Interviewer: The target is a bacterial ANTAR domain-containing protein: MTDIQDQRDQLETRLARADAVLKLLASANGIDVETLQSVALDASDHVQEARQLCQLLASSQQKGPALSRRPHDHMTVRVFQRPPAAL

The starting minibinder is: MSEEEKEEADEVVRIGLKPMKRQMEKLEKNPNEDNIEKLMKKIKIFLNEVRNPSLSTELKIEILKMVIKALIVINTVLKEFLEEVEEEEE

Co-folded model of the target and the binder:
């Protein structure tokens, strides 16, 4: 059974992998265009998957406990909580 | 198609890198889903444009380096979101 803890572990792992690859690419010299393009495409896919996991996690947080909720302290939590423009 | 039209097409692609850089700065200052989506859309467009064999190798490298920087910005915002979620669940 996969739960919210597994989703966070997956998300943290994907973010760490993407960060490492992207920083290596940014600092590397002499990489040919075809290699840069291939790795940039793969990194884009990894970042998109991490984004999707963040969207799932944000949905879970909307149903989470209200025990520590402070409207003033959660400024960046709104990244993935947009109200619908219309019903 | 004239040499001027080809050079103008190349310049149009290069001009598009400026809005991507501005979108990266917007995302860093205002991390939200709308700004992430806008930057991801630009990344996808440029990854497709690099496939165009008419673009110079130098321009392709410039595009790819900018795409890589943009992905780093998005990944950093996602990491910060995860850290804040973990703090909220004390």
């Amino acid at each position: 059974m996969t739960d919210i803890q597994d989703q966070r572990d997956q998300l943290e792992t994907r973010l760490a992998r993407a960060d490492a690859v992207l920083k290596l690419l940014a600092s590397a010299n002499g990489i040919d265009v075809e290699t840069l393009q291939s790795v940039a495409l793969d990194a884009s896919d990894h970042v998109q998957e991490a984004r999707q996991l963040c969207q799932l996690l944000a949905s879970s947080q909307q149903k989470g406990p209200a025990l520590s909720r402070r409207p003033h302290d959660h400024m960046t939590v709104r990244v993935f909580q947009r109200p619908p423009a219309a019903l | 198609m004239s040499e001027e039209e080809k050079e103008e097409a190349d310049e149009v692609v290069r001009i598009g890198l400026k809005p991507m850089k501005r979108q990266m700065e917007k995302l860093e200052k205002n991390p939200n889903e709308d700004n992430i989506e806008k930057l991801m859309k630009k990344i996808k467009i440029f990854l497709n444009e690099v496939r165009n064999p008419s673009l110079s190798t130098e321009l392709k490298i410039e595009i790819l380096k900018m795409v890589i920087k943009a992905l780093i910005v998005i990944n950093t915002v996602l990491k910060e979101f995860l850290e804040e979620v973990e703090e909220e669940e004390e």

Designer: All structures and outcomes here are computed predictions about the interface, not measurements.

Interviewer: What do T57P, L64F, F81E and L82Y do to the binder?

Designer: Predicted affinity is far lower, and no reliable pose emerges. Proline may disrupt helix 3, while E81 puts charge where phenylalanine met the target's C54, L57 and F80.

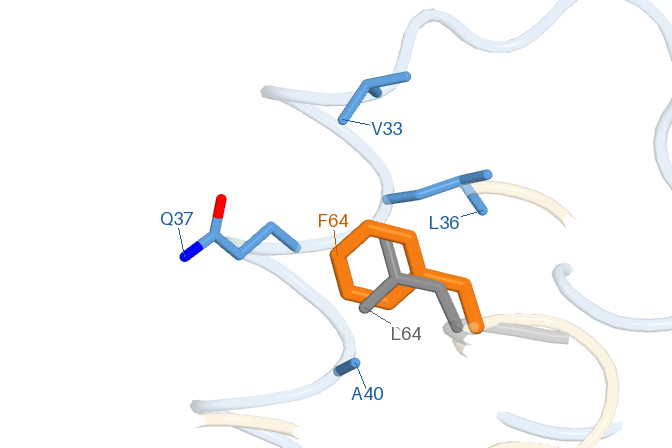
L64F overlaid on the earlier pose near target V33, L36, Q37 and A40, with old side chains gray, new ones orange and target residues blue. In every panel, a dashed line is a polar contact in that particular model; some don't hold up in repeat predictions, and the text doesn't count them.

Interviewer: And V50A, L82N, E84D and E88Q?

Designer: Computed binding is about level, so the template stays. The pose shifts, position 82 leaves the target's L11 and E12, and position 84 loses its hydrogen bond to target T76. The contacts don't explain why this costs so little.

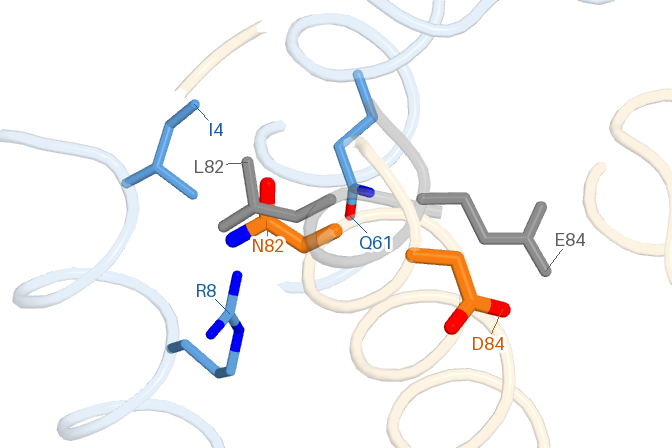
L82N and E84D near target I4, R8 and Q61, with the old binder overlaid.

Interviewer: What about E33L, L64V, L71I and L82V?

Designer: That mutant is predicted to bind much worse, in a different pose. Position 33 loses hydrogen bonds to target Q55 and V79, and position 71 moves from target A43, S44 and V47 toward L15. These side chains may have held the helices in register.

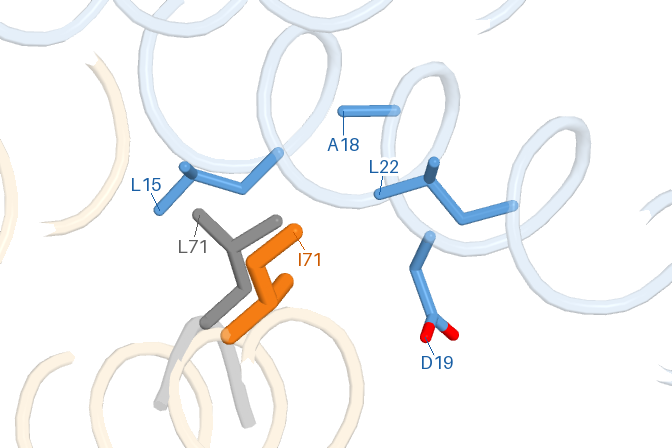
L71I near target L15, A18, D19 and L22, with the old binder overlaid.

Interviewer: How do P31N, L47E, I72Y and K79M fare?

Designer: They come out behind in the prediction, also repositioned. E47 trades the target's L41 for a salt bridge with R51, while M79 loses the one to target D19. The new charge pair apparently cannot compensate.

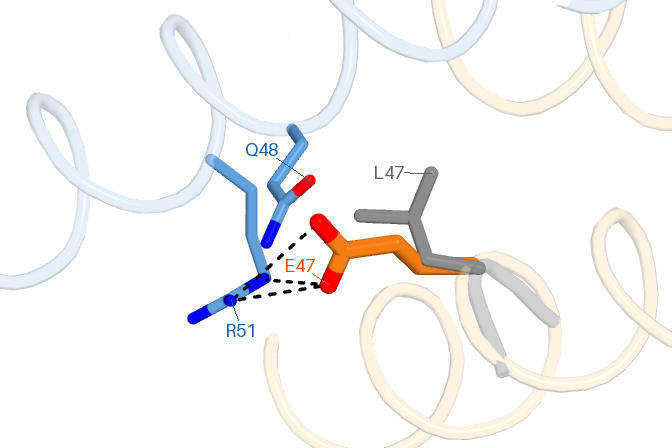
L47E beside target Q48 and R51, with the old binder overlaid.

Interviewer: Suppose we take E33D, D34E and I68M.

Designer: Predicted affinity hardly moves, and none is kept. M68 extends beyond target L22, L25 and A26 to L36, V39 and A40. D33 gains a salt bridge with target R51, but binder K79 loses its own, perhaps offsetting the gains.

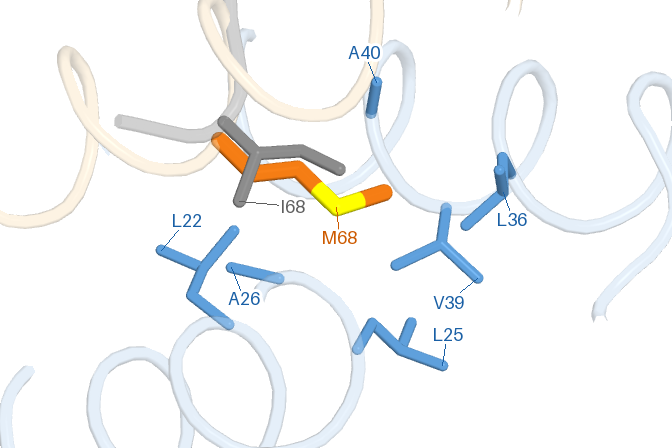
I68M among target L22, L25, A26, L36, V39 and A40.

Interviewer: What follows from K44D, R51W and V85L?

Designer: Little change in computed binding, so the template stands. Binder positions 44 and 51 contribute almost no contact before or after, and L85 merely adds the target's L57 to Q61.

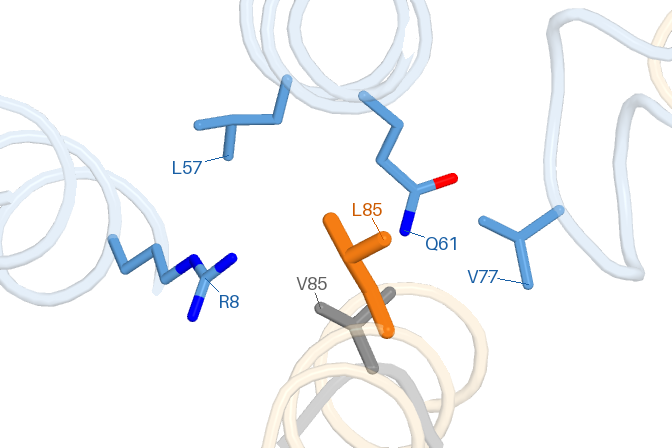
V85L near target R8, L57, Q61 and V77.

Interviewer: And K44I, N75E and L82Q?

Designer: The mutant is far less likely to bind, by the model, and has no dependable pose. N75 hydrogen-bonded to the backbone of target L15. Glutamate there may be repelled by the target's nearby D19.

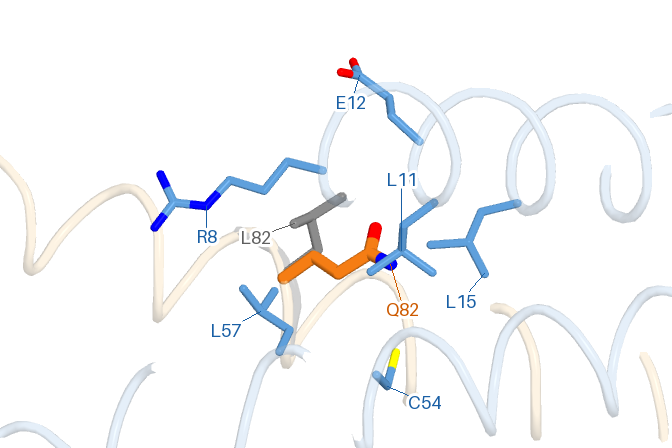
L82Q overlaid on the earlier pose near target L11, E12 and L15.

Interviewer: What happens with L64Y, K65W, I68W and N75S?

Designer: Computed binding goes down sharply. W65 loses lysine's hydrogen bonds to the target backbone at L25 and A28, and S75 swaps target L15 for D19. Y64 and W68 keep their predecessors' partners, but such large neighboring rings may crowd the site.

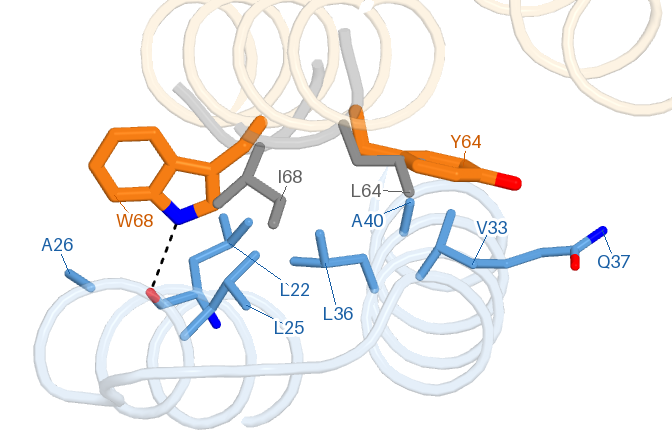
I68W and L64Y near target L22, L25, L36 and Q37.

Interviewer: How about L47N, E49L and I68F?

Designer: This mutant is predicted to bind better and becomes the template. F68, on helix 3, spans the target's hydrophobic patch, adding L36, V39 and A40 to isoleucine's partners. N47, on helix 2, stays against target L41 and gains a hydrogen bond to S44. L49 makes no lasting contact.

Methionine at 68 reached the same patch without a net gain, so the rigid ring may fit more snugly, or the other mutations may be responsible.

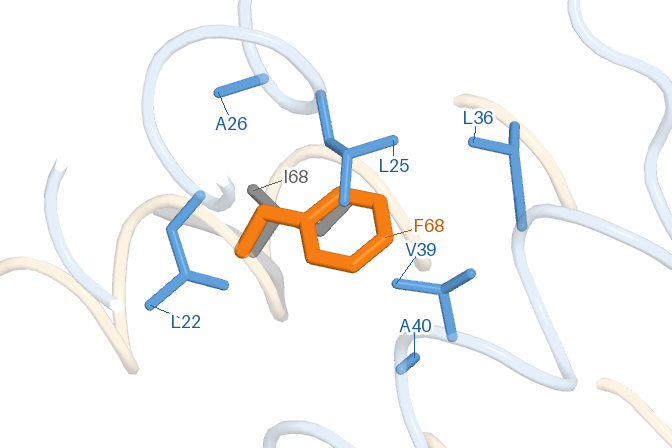
I68F among target L22, L25, A26, L36, V39 and A40.

Interviewer: What do I43V, N75M and F81E give?

Designer: Much lower predicted affinity. M75 touches target L15, A18 and D19, but E81 abandons the patch around target C54, L57 and F80, and binder E33 loses its hold on target V79 and F80. Removing the ring probably loosens that whole end.

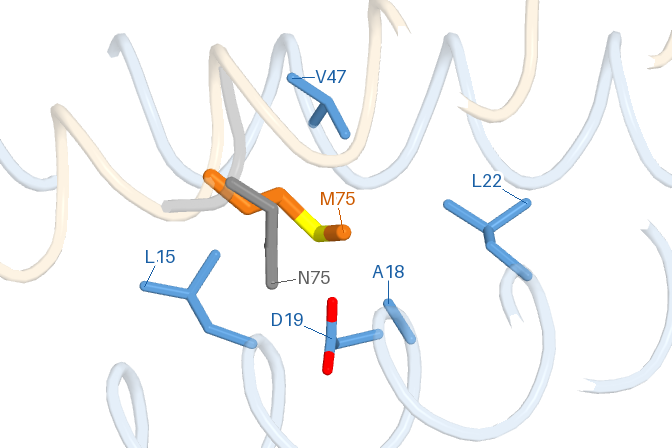
N75M near target L15, A18, D19, L22 and V47.

Interviewer: And M40R, V67A, L71M and N75E?

Designer: They come out far behind in the prediction. M71 retains leucine's partners, but R40 approaches the target's R51 and E75 its D19. Both pair like charges, which plausibly explains the drop.

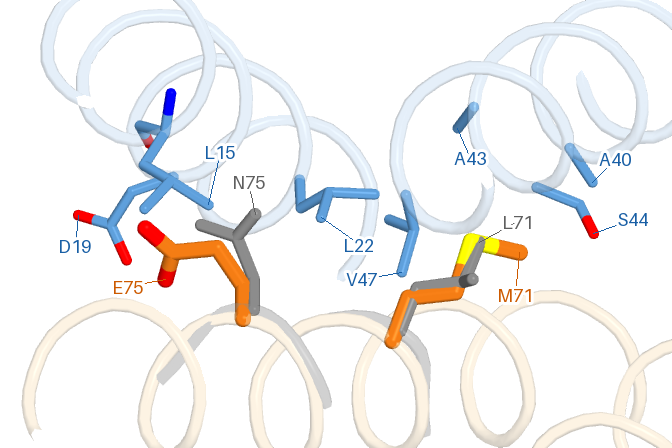
L71M and N75E near target L15, D19, L22 and V47.

Interviewer: Where do P31L, N75W and L78R lead?

Designer: Computed binding falls steeply, leaving no trustworthy pose. L78 nestled among target L15, A50, R51, C54 and F80. Arginine would bury positive charge beside that R51, and W75 may be too bulky.

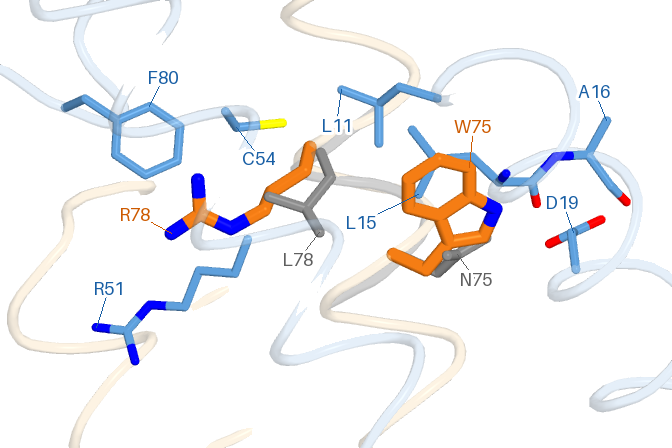
N75W and L78R overlaid on the earlier pose near target L15, D19, R51 and F80.

Interviewer: What about E8I, L59M, I61K and N75I?

Designer: Predicted affinity is higher, and all four enter the template. I75 gives up asparagine's hydrogen bond but lies against target L15, A18, D19 and V47, so a compact hydrophobic group seems to suit this spot. K61 preserves contact with target V33 and L36 while adding a hydrogen bond to the I31 backbone. Binder positions 8 and 59 stay off the interface. No mutation is tested alone, so the credit remains shared.

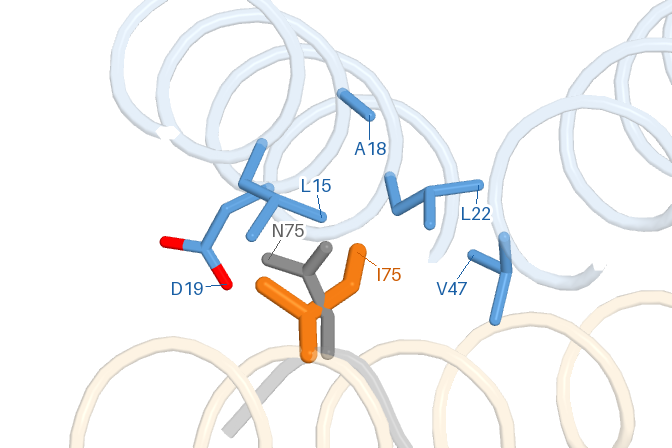
N75I near target L15, A18, D19, L22 and V47.

Interviewer: How do E37D, L64F, F68L and E86I compare?

Designer: The mutant is predicted to bind worse. D37 keeps the salt bridge to target R51, but L68 loses target L22 and L36. F64 additionally reaches target V33 and A40, which apparently does not replace the ring at 68.

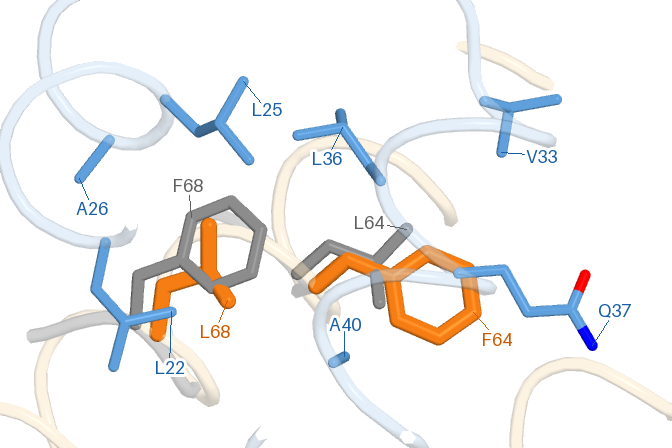
F68L and L64F near target L22, L25, V33, L36 and A40.

Interviewer: And N30Y, L64F, E86D and E88L?

Designer: Computed binding goes down. D86 gains a salt bridge to target R8, while L88 loses one to R70. F64 again reaches target A40, and binder K65 slips off target A26. Every mutant carrying F64 has fallen behind, suggesting a poor fit, though other mutations always accompany it.

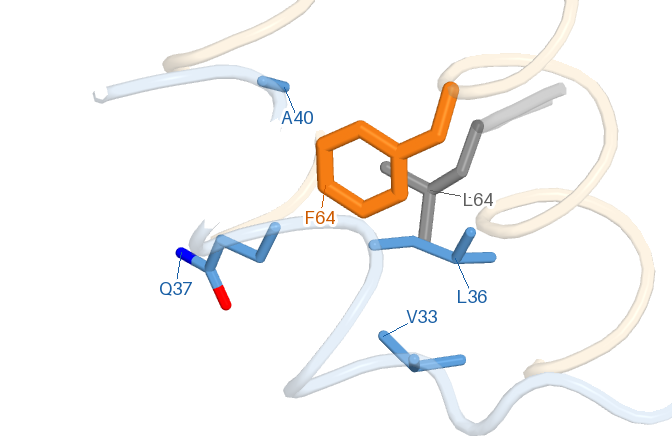
L64F beside target V33, L36, Q37 and A40.

Interviewer: What comes of N30D, I36M, E86Q and E88Y?

Designer: They tie with the template in the prediction and are dropped. Q86 replaces a like-charge encounter with target E12 by a hydrogen bond, while Y88 rests against target R70 without the salt bridge. These effects may cancel.

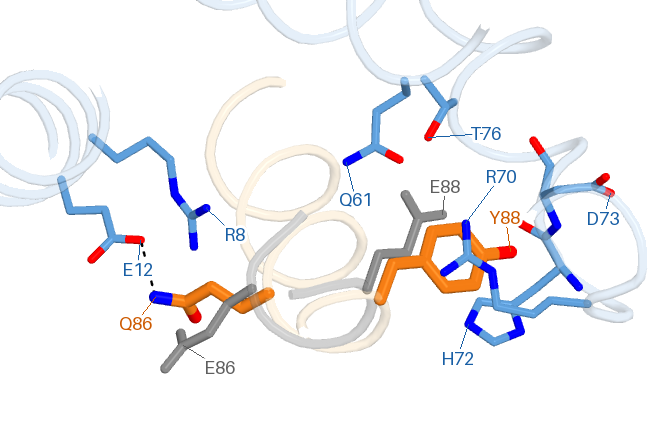
E88Y and E86Q near target R8, E12, R70 and D73.

Interviewer: And N30E, E33D and D34E?

Designer: Predicted affinity is essentially unchanged, so the template remains. D33 loses target R82 but keeps glutamate's links to R51, Q55, V79 and F80. Either acid seems to serve, and binder E30 and E34 have no stable partners.

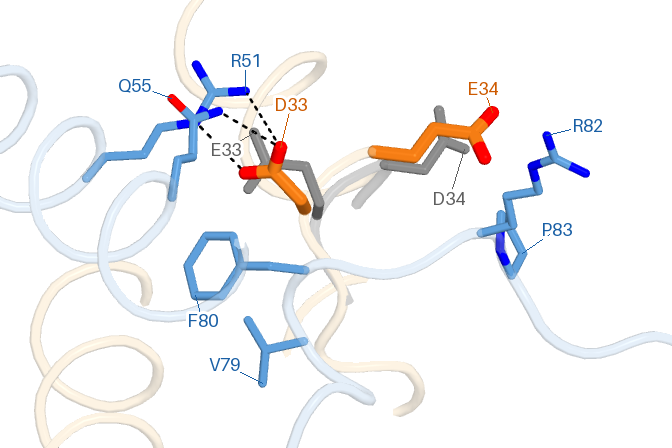
E33D and D34E near target R51, Q55, V79, F80 and R82.

Interviewer: What do L64R, K79D and F81M do?

Designer: They make binding far less likely, by the model, with no credible pose. R64 brings charge where leucine met target L36, D79 may repel target D19, and M81 removes the ring from target F80.

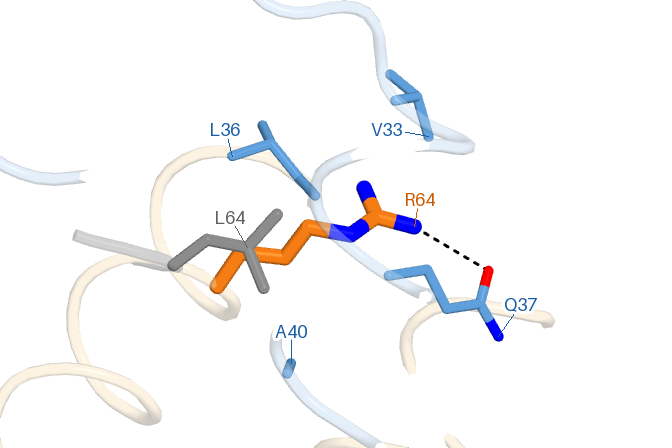
L64R near target V33, L36, Q37 and A40.

Interviewer: Which design is best overall?

Designer: The one carrying L47N, E49L and I68F plus E8I, L59M, I61K and N75I, predicted to bind far better than the start: MSEEEKEIADEVVRIGLKPMKRQMEKLEKNPNEDNIEKLMKKIKIFNNLVRNPSLSTEMKKEILKMVFKALIVIITVLKEFLEEVEEEEE

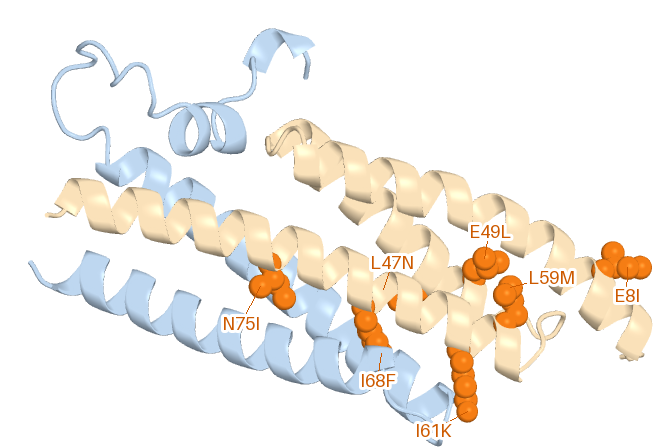
The final complex, with the target pale blue, the binder pale orange and mutated side chains as orange spheres.

Interviewer: What does this target want from a binder?

Designer: The predictions favor a hydrophobic stripe along binder helix 3: leucine at 64, 71 and 78, compact isoleucine at 75, and phenylalanine at 68 and 81. F68 covers the target's L22, L25 and L36, while F81 meets its C54, L57 and F80.

Around that stripe, they favor binder K61 and K65 bonding to the target backbone, N47 reaching target S44, and acids at 33 and 37 facing target R51. Binder positions 84 to 88 appear more tolerant.

Since mutations came in groups, these preferences are inferences. The predictions argue against charge within the stripe, clustered bulky rings at 64, 65 and 68, acids near target D19, and positive side chains near target R51.